Designing a minibinder for a PadR regulator domain

The target is the transcription regulator PadR N-terminal domain-containing protein from unclassified Candidatus Heimdallarchaeota, possibly just one domain of it: MYKDKKYKPVDRLWKKLRLDNLWMWILKLLMEENKYAYELRQEIKERFKFEPATVTSYAVLYRLERQGYVSEASRSKTPNRKYYEITDLGKEAFELAKKVLNGTMTELLETTE

The starting design is an 88-residue minibinder: SKEEIREFKKKLLKRLRKDIKVLKDPETKKKLGENADQALKNFKELVKEAEELGDESPEEVKEAFLDAYDRIKKDMGLPEALAEAASQ

The site centers on a target helix bearing Thr54, Val55, Tyr58 and Tyr62, flanked by Tyr38, Arg41, a loop from Pro79 to Lys82, and Tyr84 on a strand. The binder meets it with its third and fourth helices. All structures, and all verdicts on whether binding rises, falls or holds, are computed rather than measured. Substitutions are always in the binder, and the starting design is the current lead until a variant beats it.

Trial 1. Does Asp75Glu do anything to binding?

Prediction: Yes, it weakens it. Asp75, on helix 4, rests against target Lys82 and hydrogen-bonds to target Tyr84. The variant cannot be placed reliably. Glutamate keeps the charge, so its extra length may be the problem.

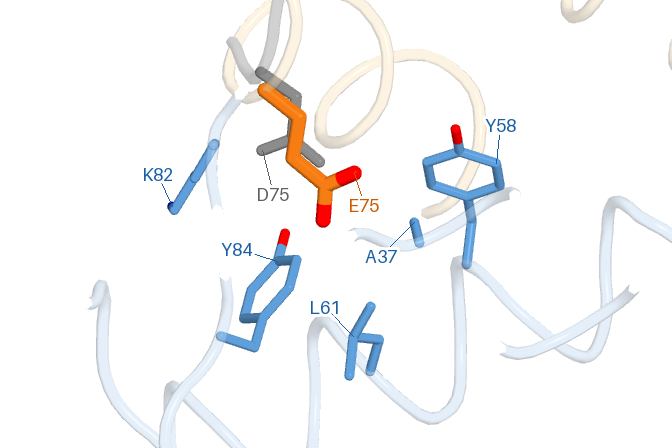
Asp75Glu is overlaid on the earlier pose near target Lys82 and Tyr84, with the old side chain gray, the new one orange and target residues blue. Each close-up shows one of several predicted models, with close polar atoms joined by dashes; the description keeps to bonds found in a majority of the models.

Trial 2. Is the Leu46Arg and Ile72Met variant a stronger or weaker binder than the current lead?

Prediction: Weaker. Leu46 on helix 3 touches target Val55, and Ile72 on helix 4 touches target Tyr58. No convincing complex emerges. A charge may suit the nonpolar valine poorly, but either substitution could be responsible.

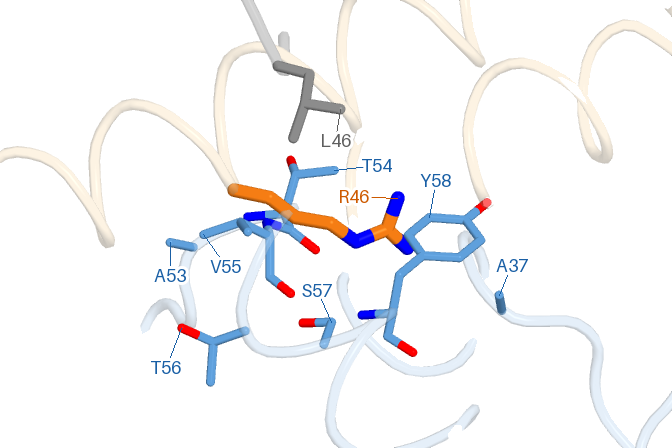
Leu46Arg is overlaid on the earlier pose near target Thr54, Val55 and Tyr58.

Trial 3. Are Glu45Ile and Ala68Val tolerated together without loss of affinity?

Prediction: No, affinity is lost. Glu45 forms a salt bridge with target Arg41 and a hydrogen bond with target Thr54, while Ala68 sits against target Val55. The variant's position is uncertain. Isoleucine cannot make those polar bonds, and valine may crowd its neighbor.

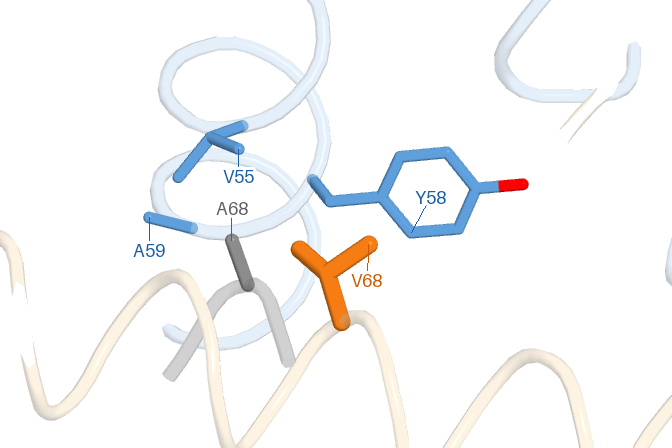
Ala68Val is shown with target Val55, Tyr58 and Ala59.

Trial 4. Does Arg71Met affect binding at all?

Prediction: Yes, it strengthens it. Arg71 lies against the target's Tyr58 and Tyr62 and pairs with its Glu65, but is close to its positive Lys82. Methionine gives up the salt bridge, keeps both tyrosines and adds target Leu61 and Tyr84. This largely nonpolar patch seems to prefer a flexible, uncharged side chain. The variant becomes the current lead.

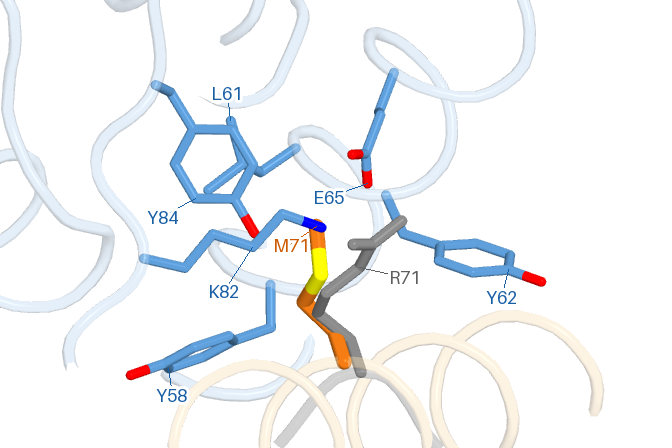
Arg71Met is shown among target Tyr58, Leu61, Tyr62, Glu65, Lys82 and Tyr84.

Trial 5. Do Met76Leu and Ala81Val make a stronger or weaker binder?

Prediction: Much stronger. Met76, on helix 4, only grazes target Asn80, whereas leucine leans on target Arg81. Binder position 81, on helix 5, has no lasting target contact either way. Elsewhere, binder Asn35 gains a hydrogen bond to target Pro79's backbone, while binder Asn42 loses touch with target Tyr58. The binder may settle better against the loop, but neither substitution can be credited alone. Both join the current lead.

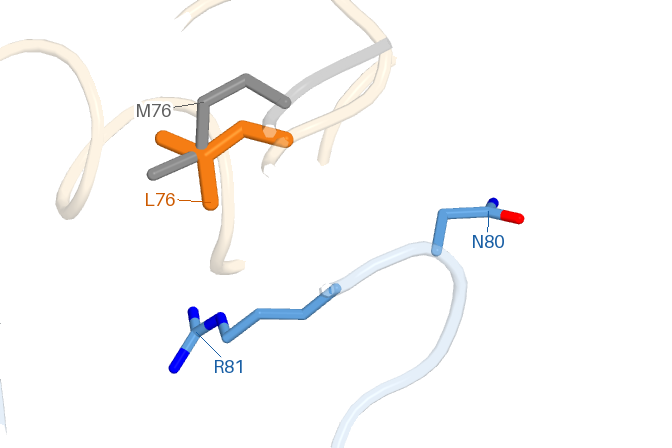
Met76Leu is shown with target Asn80 and Arg81.

Trial 6. Is Gln38Asn tolerated without loss of affinity?

Prediction: No, affinity falls sharply. Binder Gln38, on helix 3, lies against the target's Tyr36, Tyr38 and Arg81. Asparagine trades this packing for a hydrogen bond to Arg81, and binder Asn35 loses its bonds to the loop. The shorter side chain probably covers too little surface.

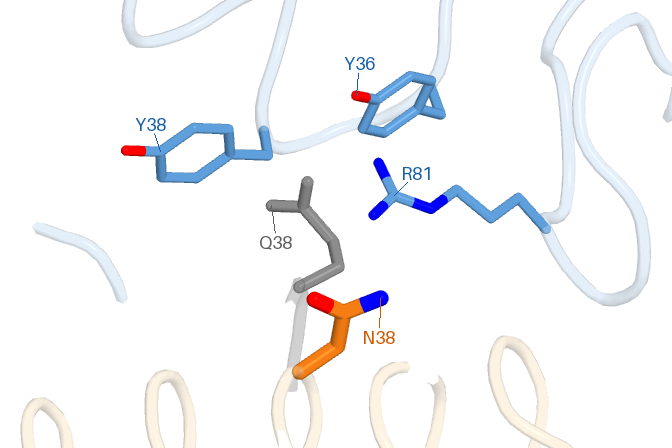
Gln38Asn is shown with target Tyr36, Tyr38 and Arg81.

Trial 7. Do Glu45Arg and Leu46Tyr do anything to binding?

Prediction: Yes, they weaken it greatly. In the current lead, Glu45 pairs with target Arg41 and Leu46 touches target Thr54. The variant finds no dependable binding position. Repulsion between the arginines, the tyrosine's bulk, or both could explain this.

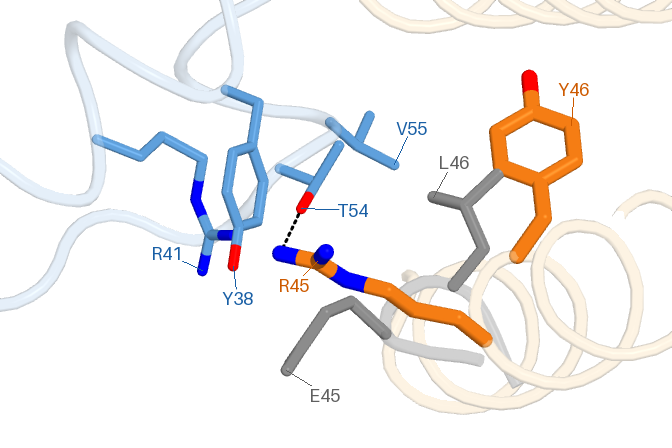
Glu45Arg and Leu46Tyr are shown with target Arg41, Thr54 and Val55.

Trial 8. Is the Glu49Arg variant stronger or weaker than the current lead?

Prediction: Far weaker. Glu49, on helix 3, nestles against target Ala53 and Thr54 and hydrogen-bonds to the backbone of Thr54 and Val55. The arginine variant's placement is unresolved. Exposed backbone NH groups at the start of a helix welcome a carboxylate, and arginine probably cannot fill that role.

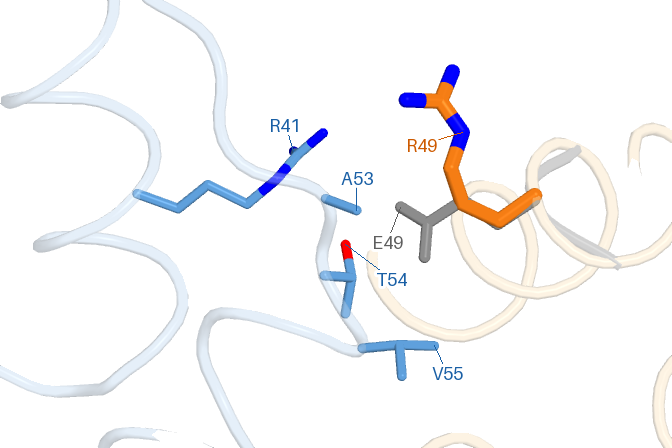
Glu49Arg is overlaid on the earlier pose near target Ala53, Thr54 and Val55.

Trial 9. Can the binder take Gln38Arg without losing affinity?

Prediction: Yes, and affinity even improves. Arginine drops glutamine's packing on the target's Tyr36 and Tyr38 but still lies against its Arg81, despite their like charges. Binder Asn42 regains its hydrogen bond to target Tyr58, and binder Glu45 now rests on target Thr54. These shifts may help, though the contacts do not clearly explain the gain. The current lead now carries Arg38.

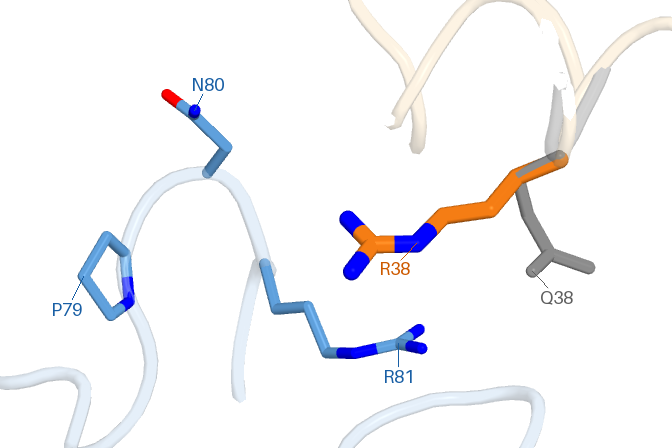
Gln38Arg is shown near target Pro79, Asn80 and Arg81, with the old binder overlaid on the new pose.

Trial 10. Does Lys41Glu affect binding at all?

Prediction: Yes, it weakens it severely. Both side chains merely brush target Tyr38, so direct contact explains little. Binder Arg38 loses its packing on target Arg81, and binder Ala68 leaves target Tyr58, suggesting that the charge reversal acts indirectly.

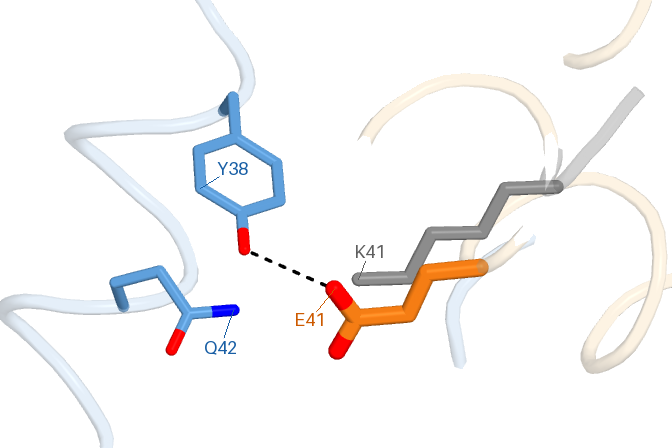
Lys41Glu is shown with target Tyr38 and Gln42.

Trial 11. Do Asn42Gln and Asp67Ile give a stronger or weaker binder?

Prediction: Much weaker. Glutamine keeps Asn42's hydrogen bond to target Tyr58 and also reaches target Tyr38. Asp67, on helix 4, touches target Ala59 and Tyr62 and pairs with target Arg63; isoleucine retains only Tyr62. The lost salt bridge may matter, but this trial cannot apportion the blame.

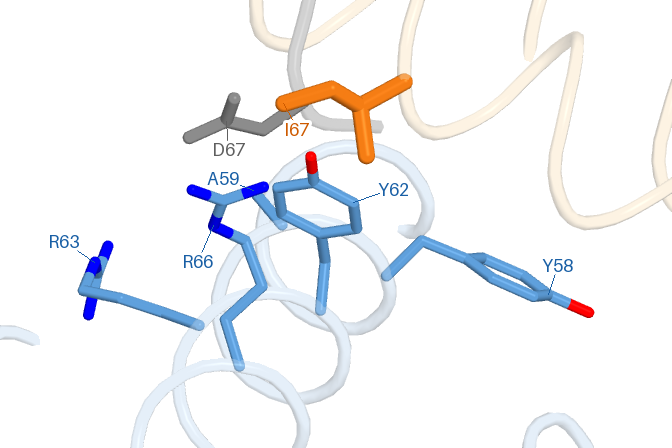
Asp67Ile is shown with target Ala59, Tyr62 and Arg63.

Trial 12. Is Ala68Trp tolerated without loss of affinity?

Prediction: No, a great deal is lost. Ala68 fits against the target's Val55, Tyr58 and Ala59, and the tryptophan variant yields no trustworthy arrangement. The helices probably approach too closely here for a large ring.

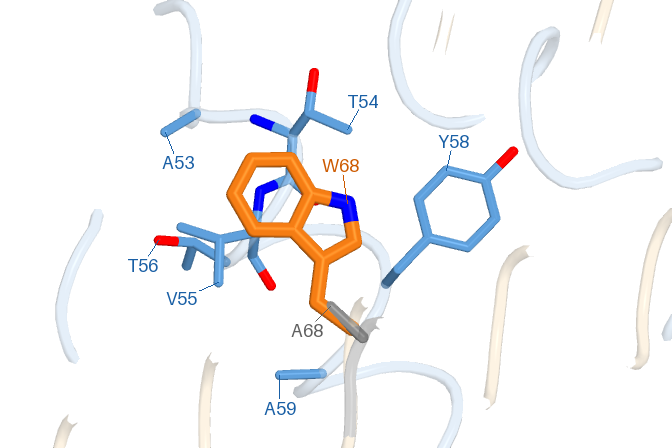
Ala68Trp is overlaid on the earlier pose near target Val55, Tyr58 and Ala59.

Trial 13. Do Glu45Tyr and Ala64Ser do anything to binding?

Prediction: Yes, they weaken it greatly. Tyrosine still touches target Thr54 but lacks glutamate's hydrogen bond to it and the salt bridge with target Arg41. Binder position 64 hardly meets the target with either side chain. Losing the acid is the likelier cause, though it is not isolated.

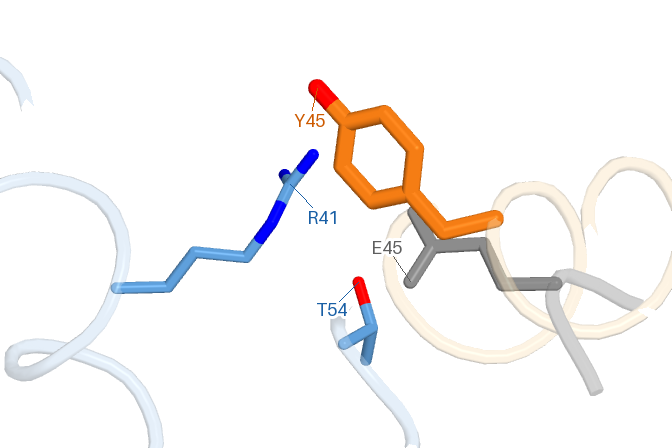
Glu45Tyr is shown with target Arg41 and Thr54.

Trial 14. Is the Arg38Asn and Glu45Asp variant stronger or weaker than the current lead?

Prediction: Far weaker. Where arginine packed against target Arg81, asparagine only skims it and the nearby tyrosines. Aspartate keeps the salt bridge with target Arg41 but loses target Thr54. Asparagine's poor showing in trial 6 casts suspicion on binder position 38.

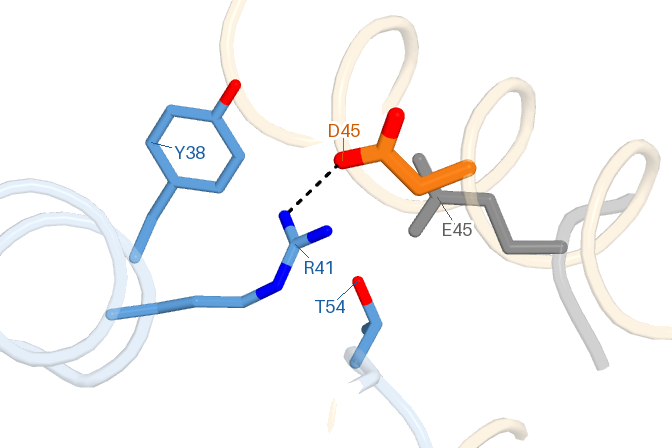
Glu45Asp is shown with target Tyr38, Arg41 and Thr54.

Trial 15. Is Asn42Gln alone tolerated without loss of affinity?

Prediction: No, affinity drops steeply, so trial 11's loss need not involve Asp67Ile. Glutamine again keeps target Tyr58 and adds target Tyr38, but binder Glu45 stops packing on target Thr54, and binder Lys74 loses its bonds to target Glu65 and Lys82. The longer side chain may nudge the binder out of alignment.

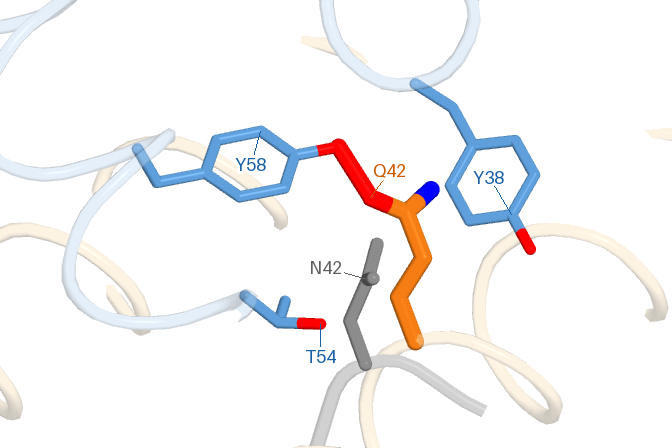
Asn42Gln is shown with target Tyr38, Thr54 and Tyr58.

Trial 16. Does Leu13Lys affect binding at all?

Prediction: Not really, it is neutral. This position on helix 1 makes no persistent target contact with either side chain. The current lead stays.

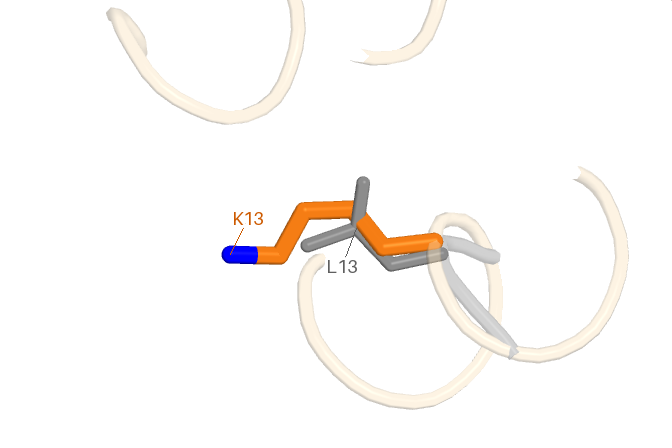
Leu13Lys is shown with no target residue near enough to draw.

Trial 17. Do Leu12Phe and Glu45Asp make a stronger or weaker binder?

Prediction: Neither, it is about on par with the current lead, which stays. Binder position 12 remains off the interface. Here aspartate preserves glutamate's contacts with target Arg41 and Thr54. Either acid apparently serves, which points further toward Arg38Asn in trial 14.

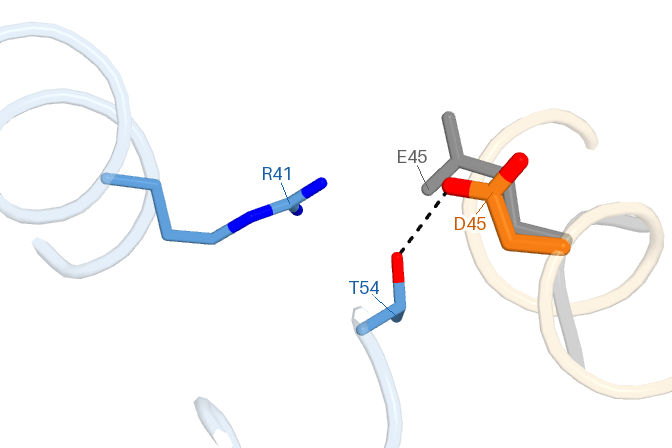
Glu45Asp is shown with target Arg41 and Thr54.

Trial 18. Is Ala64Asn tolerated without loss of affinity?

Prediction: Yes, with affinity essentially unchanged. Ala64, at the edge of the interface, scarcely touches the target, while asparagine hydrogen-bonds to target Arg63. Such a bond may do little more than replace one to water. The substitution is not kept.

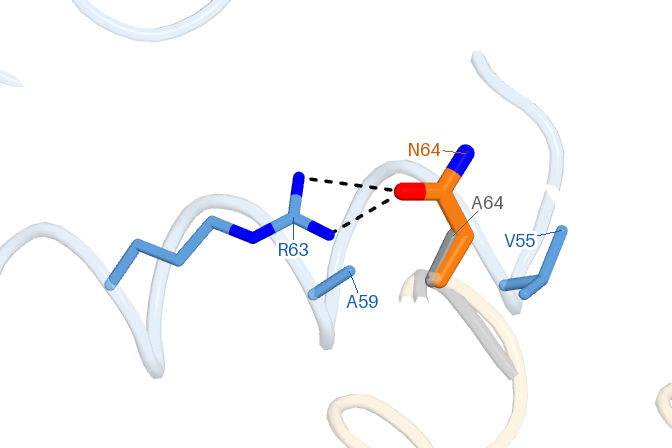
Ala64Asn is shown with target Val55, Ala59 and Arg63.

The best design comes from trial 9 and carries Gln38Arg, Arg71Met, Met76Leu and Ala81Val. It has a confidently modelled interface and is predicted to bind far better than the start: SKEEIREFKKKLLKRLRKDIKVLKDPETKKKLGENADRALKNFKELVKEAEELGDESPEEVKEAFLDAYDMIKKDLGLPEVLAEAASQ

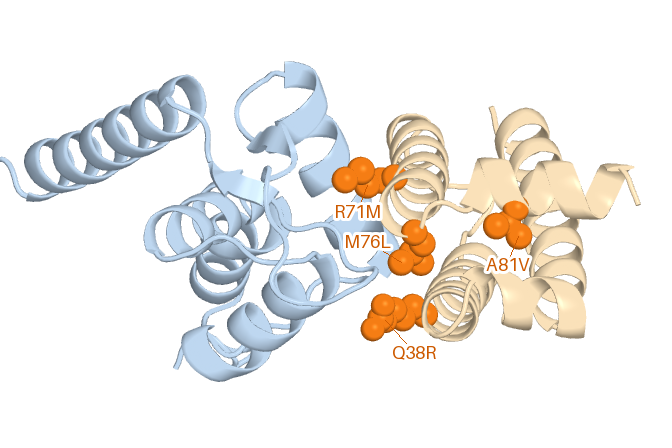
The final complex shows the target in pale blue, the binder in pale orange and the side chains that differ from the start as orange spheres.

The predictions favor a snug, nonpolar center on the binder: methionine at 71 among the target's Tyr58, Leu61, Tyr62 and Tyr84, and a small alanine at 68 against its helix. Leu46 and Ile72 add packing, though neither was changed alone.

Around that center, they favor binder Glu49 at the target's Thr54 and Val55 backbone, either acid at 45 facing target Arg41, and the short Asn42 and Asp75 bonding to target Tyr58 and Tyr84, respectively. Near the target's loop, arginine does best of the side chains tried at binder position 38, and Leu76 with Val81 helps as a pair.

The changes to avoid, by these predictions, are bulk at binder position 68, charge reversal at 41 or 49, removing the acid at 45, asparagine at 38, and lengthening 42 or 75. Even a conservative substitution that adds contact can lower predicted affinity.